# Editing a minibinder against a HIT domain-containing protein

The target is a HIT domain-containing protein, named for its histidine triad motif. Its binding site combines the edge of a beta strand, a neighboring hydrophobic patch lined by helices, and several surrounding loops.

Target sequence: MNCVYCGNLEIKERAIMKNDLAFAFLTNIPITPGHTLISPLRCIKTMEELSKRELEDIMNMRTILCAGLKKLYGEEGFNFAWNEGEMAGQSVPHFHLHIVPRKEGDSGIREYEPRKFLYRPGSREKTPESELAKMAEEIKIALDENYG

Starting binder, 94 residues: RKKLTFLEVFLKLRELLSSFGGNVSFSVFFAENPDGTIVAILFVYDKDKSVKKMFRYSFASDSDDDDGYDYDFDFDSAFDFDFDDDDDFRRRRR

The two are predicted to dock like this:
């Protein structure tokens, strides 16, 4: 119970959605605009530890987020990814699903190697917290117009 | 035609992953094409962060065949990253 995602304090200003089982928030080193993470509320490390209800809730949240992100940014598709284990680069021991919006001409990698895809050469700069807070609010508004 | 939902794809991957022993790290990547088809790629890593195996699956209702490729290649020599989506760990120098 001592990870940076637990309690949501470290991510509060960039949070987008939360329910009884899962929450979604913006990464502060996005690959593309709207790069979002979904995690269960329980501090578990792996997809295998997810209950069926947690997995269903995360997949539903993914659907809602993708619809809102498409409306706001006009993307043509998404990449989804996650890492498990330290050798794969899971440095926060709490399951999190990446959602990466894609559209023609973006700076994203077209390779399907997750470490190359999730890690872009040239080091990404940390996005300022105030900018993330504004983006989170914009996404929340777009979700309300679709989701209600 | 029947198209697998993301939940169904996750359950199929969970079944596949259960066949690996403990101490196995892996990455999963999905690409959802504009036409709604899904390509899933699984990378399994060794203790030295080299790629031990890679699997590729396509999920579509009419072509729900196992299009996975089981091959080894070493691309760890190009990258060694300690990736975290909270990025504070990405900025640390050690």
């Amino acid at each position: 119970m001592n990870c940076v995602y637990c309690g949501n304090l470290e991510i509060k200003e960039r949070a987008i959605m939360k329910n009884d089982l899962a929450f979604a928030f913006l990464t502060n080193i996005p690959i593309t605009p709207g790069h979002t993470l979904i995690s269960p509320l329980r501090c578990i490390k792996t997809m295998e530890e997810l209950s069926k209800r947690e997995l269903e809730d995360i997949m539903n949240m993914r659907t809602i987020l993708c619809a809102g992100l498409k409306k706001l940014y006009g993307e043509e598709g998404f990449n989804f990814a996650w890492n498990e284990g330290e050798m794969a680069g899971q440095s926060v021991p709490h399951f999190h699903l990446h959602i990466v919006p894609r559209k023609e001409g973006d700076s994203g990698i077209r390779e399907y190697e997750p470490r190359k895809f999730l890690y872009r050469p040239g080091s990404r700069e940390k996005t300022p917290e105030s900018e993330l807070a504004k983006m989170a609010e914009e996404i929340k508004i777009a979700l309300d117009e679709n989701y209600g | 035609r029947k198209k697998l939902t993301f939940l169904e794809v996750f359950l199929k991957l969970r079944e596949l992953l259960s066949s690996f022993g403990g101490n196995v790290s892996f990455s999963v990547f999905f690409a959802e094409n504009p036409d709604g088809t899904i390509v899933a790629i699984l990378f399994v890593y060794d203790k030295d962060k080299s790629v031990k195996k890679m699997f590729r699956y396509s999920f579509a209702s009419d072509s729900d065949d196992d299009d996975g490729y089981d091959y080894d290649f070493d691309f760890d020599s190009a990258f060694d990253f300690d990736f975290d989506d909270d990025d504070d760990f990405r900025r640390r120098r050690r």

In the starting design, the binder's first strand pairs with the target through backbone hydrogen bonds to target Phe80, Trp82 and Glu84. The binder's first helix lies against target Met47, Leu55 and Met59.

Each variant is built from the best design so far, the incumbent, and compared with it. All structures and outcomes here are computed predictions, not laboratory measurements.

## Ala31Tyr

Does Ala31Tyr affect how the binder binds the target?

Prediction: It seems to, and binding improves. Binder Ala31, on the first strand, only grazes target Phe78 and Asn79, whereas tyrosine reaches target Tyr112. The larger ring probably buries more surface, though contacts also change near the binder's C-terminus. This variant becomes the incumbent.

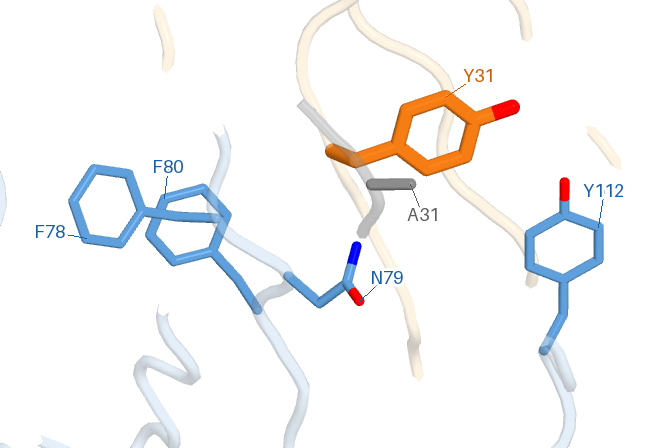
Ala31Tyr with target Phe78, Asn79, Phe80 and Tyr112, showing the old side chain in gray, the new one in orange and target residues in blue. These views use one predicted model apiece and draw its polar contacts as dashes; some don't hold up in repeat predictions, and the text doesn't count them.

## Leu7Phe + Ile41Met + Phe83Tyr + Asp86Val

Is there any binding benefit from these four edits?

Prediction: No benefit, no harm. On the binder's first helix, Phe7 keeps leucine's partners and adds target Lys52. On its second strand, Met41 meets target Tyr112 as isoleucine did. In a binder loop, Tyr83 leaves target Tyr119, and Val86 gives up hydrogen bonds to target Thr27 and His96. Gains and losses may cancel, or each may matter little. The incumbent stays.

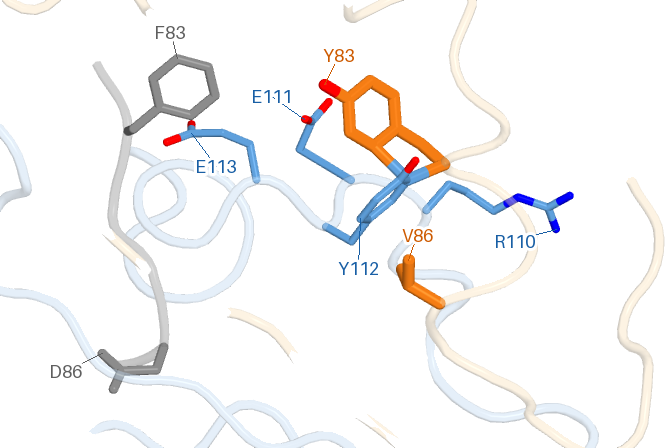
Asp86Val and Phe83Tyr with target Arg110 through Glu113, the old binder overlaid on the new pose.

## Phe10Tyr

Would Phe10Tyr make the binder better?

Prediction: Probably not; it looks worse. Binder Phe10 points from the first helix into target Met47, Leu55, Met59 and Trp82. Tyrosine keeps those neighbors, so the likely cost is placing a polar hydroxyl in an oily pocket. Binder Leu7 also loses target Met59, and binder Tyr31 loses target Tyr112. The edit is dropped.

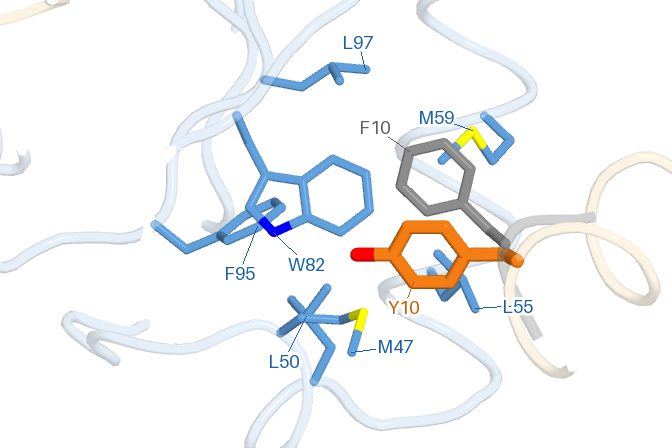
Phe10Tyr among target residues including Met47, Leu55, Met59 and Trp82.

## Leu13His + Arg14Lys + Asp46Ile + Phe79Leu

Does this combination affect binding?

Prediction: It seems to, and binding weakens sharply. On the binder's first helix, His13 loses leucine's faint contact with target Trp82, while Lys14 preserves arginine's interactions. Binder Ile46 loses a glancing contact with target Met87. At binder loop position 79, phenylalanine rests against target Arg115 and Lys116, but leucine only brushes target Met87.

The binder's first strand also loses packing against target Trp82 and Leu97. A generally looser fit may explain the drop, but no single edit can be blamed. None is kept.

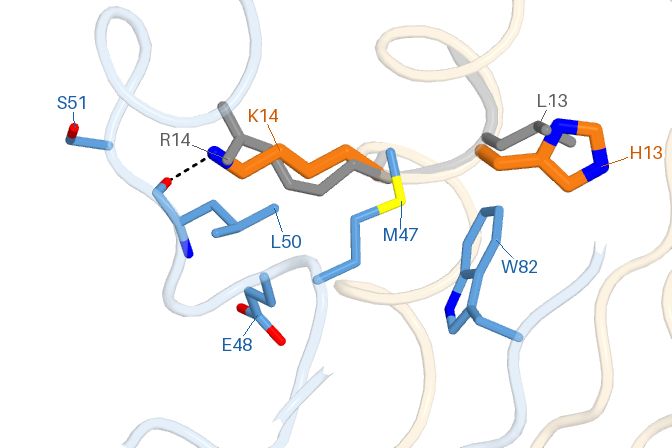
Arg14Lys and Leu13His with target Met47, Glu48, Leu50, Ser51 and Trp82.

## Phe30Leu + Lys49Gly + Lys52Leu + Ser77Gly

Is there any binding benefit from this set?

Prediction: Yes, a benefit is expected. Binder Leu30 keeps the backbone hydrogen bond to target Phe80 and still nestles against target Phe80 and Trp82, though it no longer reaches target Leu97. Binder Gly49, in a loop, loses target Met87 but retains a backbone hydrogen bond to target Arg115. Binder positions 52 and 77 have no lasting target contact before or after.

The binder shifts, bringing its Asp80 against target Arg115 and taking its Tyr31 off target Tyr112. These contacts do not clearly explain the gain, and the credit belongs to the group. All four edits join Ala31Tyr in the new incumbent.

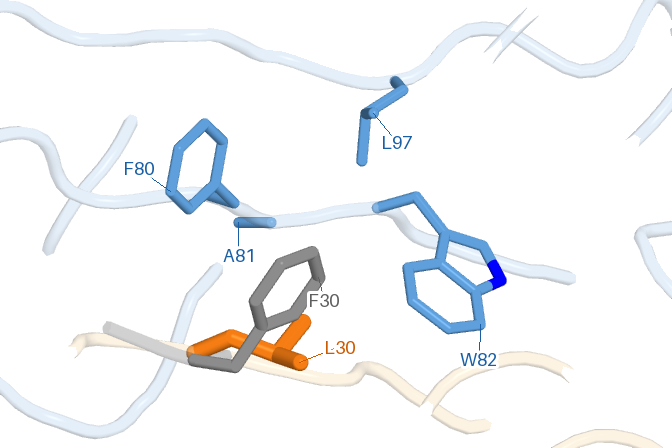
Phe30Leu with target Phe80, Ala81, Trp82 and Leu97.

## Phe10Ile

Would Phe10Ile make the binder better?

Prediction: Probably not; binding looks weaker. Isoleucine is hydrophobic and touches most of the same pocket, but it misses target Leu97, which the incumbent's Phe10 reaches. The pose moves, and binder Leu30 parts from target Trp82. A shorter, branched side chain probably fills the space less well than a ring. Phe10 stays.

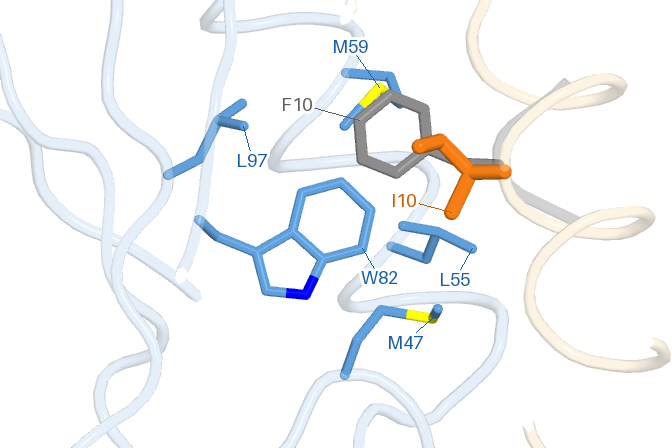
Phe10Ile with target Met47, Leu55, Met59, Trp82 and Leu97.

## Tyr45Phe

Does Tyr45Phe change how well the binder binds?

Prediction: It doesn't appear to. Binder Tyr45, on the second strand, hydrogen-bonds to target Glu113 and lies against target Met87, Ala88 and Arg115. Phenylalanine keeps only the Ala88 and Arg115 contacts. The hydrogen bond may be worth little because water can replace it. The incumbent is unchanged.

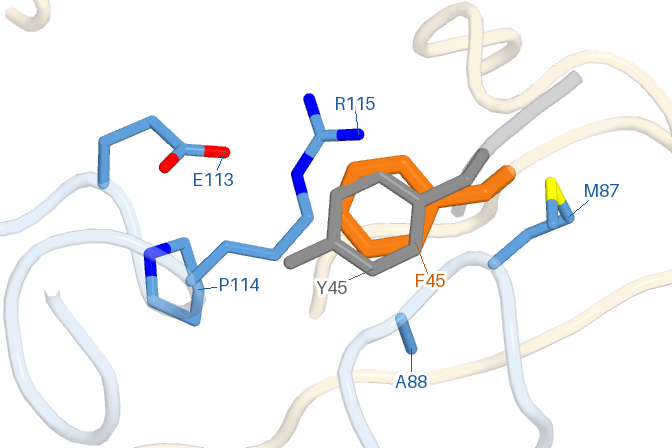
Tyr45Phe with target Met87, Ala88, Glu113, Pro114 and Arg115.

## Phe89Leu

Is there any binding benefit from Phe89Leu?

Prediction: Neither benefit nor harm. Binder Phe89, on the C-terminal helix, touches target Val4, while leucine finds no consistent partner. That contact appears dispensable, and the edit is not carried forward.

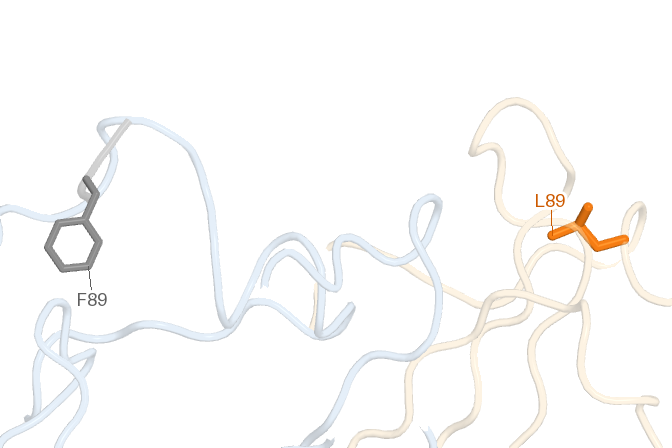
Phe89Leu, with the old binder overlaid on the new pose and no target residue near enough to draw.

## Arg14Leu + Phe29Ala + Arg90Asp + Arg91Ala

Would these edits together make the binder better?

Prediction: Probably not; it looks far worse. Binder Leu14 still meets target Met47 and Glu48, but its side chain cannot make arginine's hydrogen bond to the backbone of target Leu50. On the binder's first strand, Ala29 touches target Pro114 instead of target Asn79. At the binder's C-terminus, where neither arginine held the target, Asp90 gains a salt bridge to target Arg110 and Ala91 stays unengaged.

The lost hydrogen bond and aromatic ring are plausible causes, but neither is tested alone. The incumbent stands.

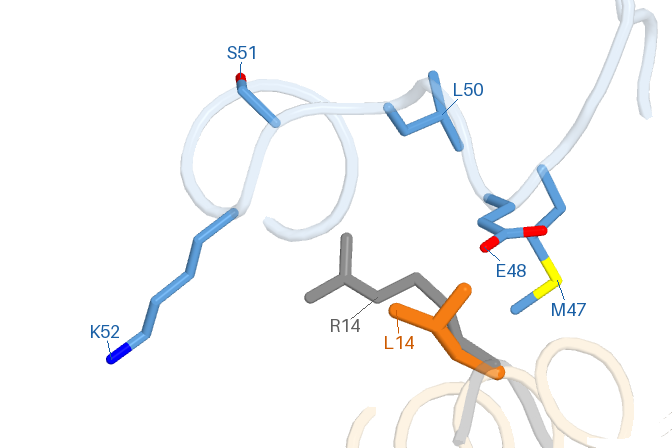
Arg14Leu with target Met47, Glu48, Leu50, Ser51 and Lys52.

## Asp65Leu

Does Asp65Leu affect binding?

Prediction: Apparently not. Neither side chain at this binder loop position engages the target steadily, which probably explains why trading a charge for a hydrophobic group does so little. Asp65 remains.

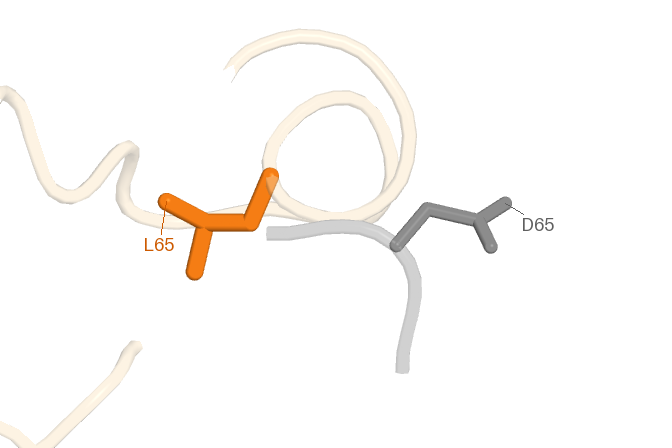
Asp65Leu, with the old binder superimposed on the new pose and no target residue within drawing range.

## Asp46Asn

Does Asp46Asn bring any binding benefit?

Prediction: No gain and no loss. At this position on the binder's second strand, both residues merely skim target Met87, so the negative charge seems unimportant. Binder Phe29 picks up target Pro114 without evident advantage. The edit is set aside.

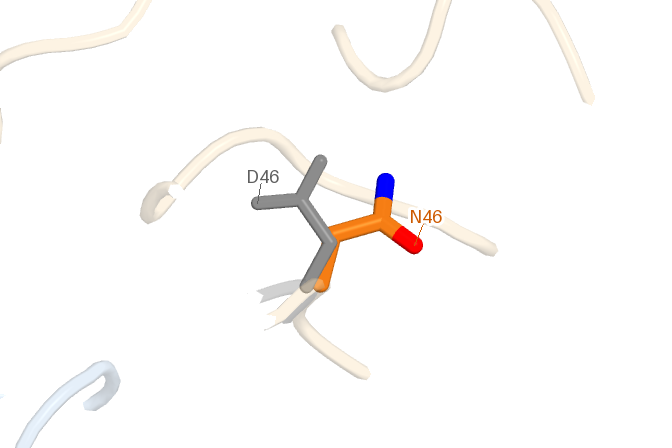
Asp46Asn, with no target residue close enough to show.

## Tyr45Leu

Would Tyr45Leu improve the binder?

Prediction: Probably not; it looks unchanged. Leucine holds on to target Ala88 but lets go of target Met87, Glu113 and Arg115. Taken with Tyr45Phe, this suggests that binder position 45 needs neither the hydroxyl nor the ring. The incumbent keeps tyrosine.

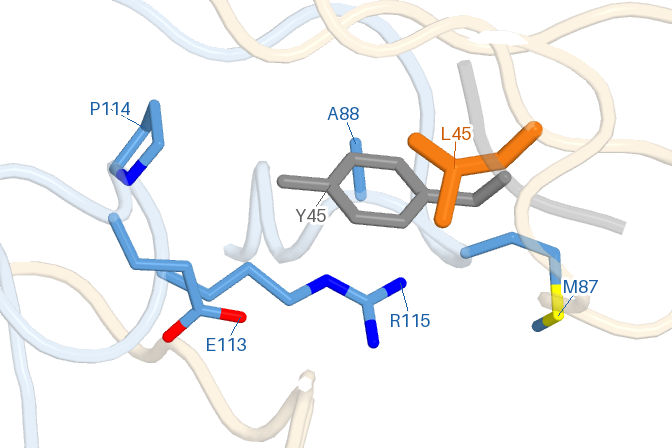
Tyr45Leu with target Met87, Ala88, Glu113, Pro114 and Arg115.

## Phe10Val

Does Phe10Val affect how the binder holds the target?

Prediction: It seems to, and binding weakens. Valine still touches target Met47, Leu55 and Met59 but falls short of target Trp82 and Leu97. Binder Leu30 again loses target Trp82. As with isoleucine, the pocket is probably underfilled, and the edit is dropped.

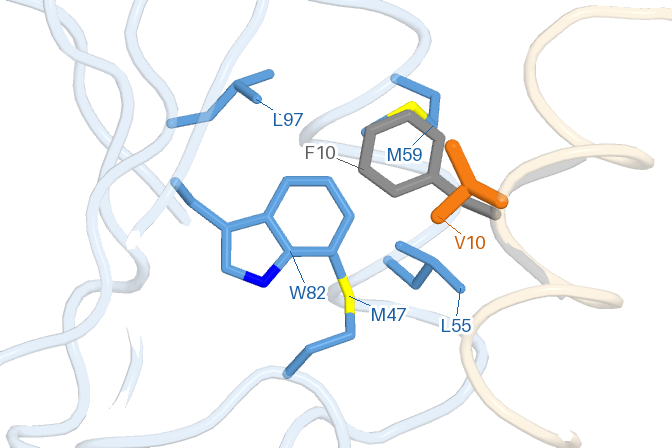
Phe10Val with target Met47, Leu55, Met59, Trp82 and Leu97.

## Leu30Glu + Phe75Tyr + Asp80Tyr + Asp84Gly

Is there any binding benefit from this combination?

Prediction: None. It is modelled as a large liability. Binder Glu30 keeps the strand pairing and forms a salt bridge with target Arg62, but loses target Trp82. Nearby, binder Phe6 leaves target Phe80 and binder Phe10 leaves target Leu97. Among the binder's loop edits, Tyr80 loses target Arg115 and Lys116, Gly84 loses a backbone hydrogen bond to target Ser91, and position 75 remains unengaged.

A charge disturbing the hydrophobic cluster is a reasonable explanation, although the other edits may contribute. The variant is discarded.

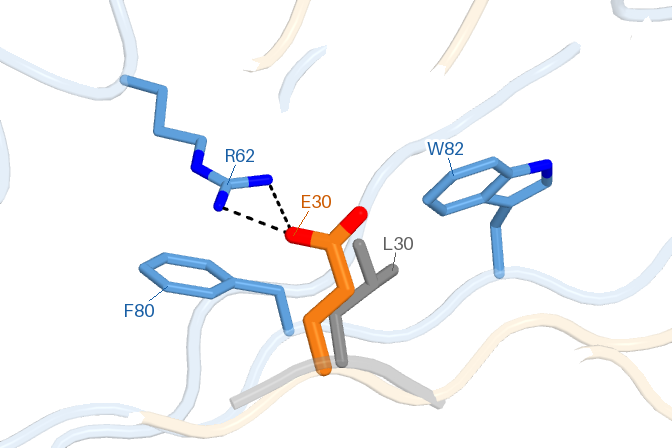
Leu30Glu with target Arg62, Phe80 and Trp82.

## Asp80Glu

Would Asp80Glu make the binder better?

Prediction: Probably not; it looks about the same. Glutamate keeps the charge in this binder loop but loses aspartate's contacts with target Arg115 and Lys116. The Arg115 contact also vanishes in several other neutral variants, so it probably contributes little. The incumbent stays.

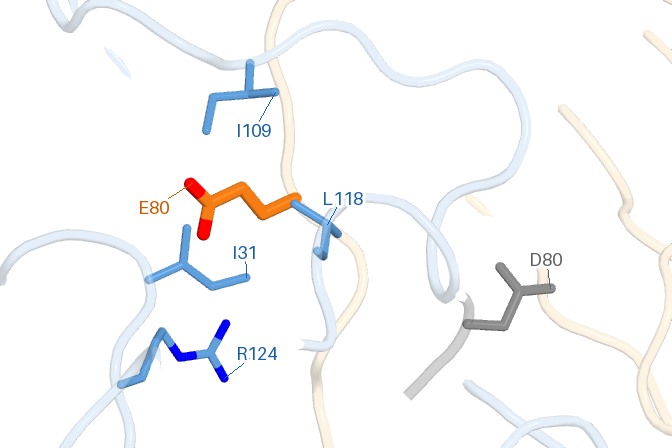
Asp80Glu with target Ile31, Ile109, Leu118 and Arg124, the old binder overlaid on the new pose.

## What this target wants from a binder

The best design carries Phe30Leu + Ala31Tyr + Lys49Gly + Lys52Leu + Ser77Gly. It is predicted to be far better than the start, with a confidently modelled interface.

Final sequence: RKKLTFLEVFLKLRELLSSFGGNVSFSVFLYENPDGTIVAILFVYDKDGSVLKMFRYSFASDSDDDDGYDYDFDFDGAFDFDFDDDDDFRRRRR

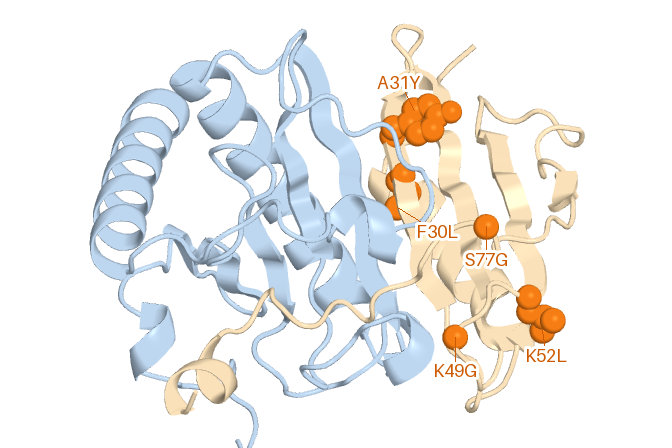
The final complex, with the target in pale blue, the binder in pale orange and side chains that differ from the start as orange spheres.

The predictions favor a paired strand beside a hydrophobic helix face. Binder Phe26, Val28 and Leu30 make backbone hydrogen bonds to target Glu84, Trp82 and Phe80, while binder Phe6, Leu7, Phe10 and Leu11 cover the adjacent patch. The clearest preference is phenylalanine at binder position 10, where it beats tyrosine, isoleucine and valine. Tyrosine also beats alanine at binder position 31, although its target contact does not persist.

With less certainty, because the evidence comes from combined edits, the predictions favor a hydrophobic residue at binder position 30 and retaining binder Leu13, Arg14, Phe29 and Phe79. Binder positions 45, 46, 65, 80 and 89 tolerate the single edits tried, without gain.

The changes to avoid are shrinking binder Phe10 or adding a hydroxyl to it, and probably placing a charge at binder position 30. New salt bridges do not rescue the variants that gain them, so the predictions favor keeping the hydrophobic center well filled first.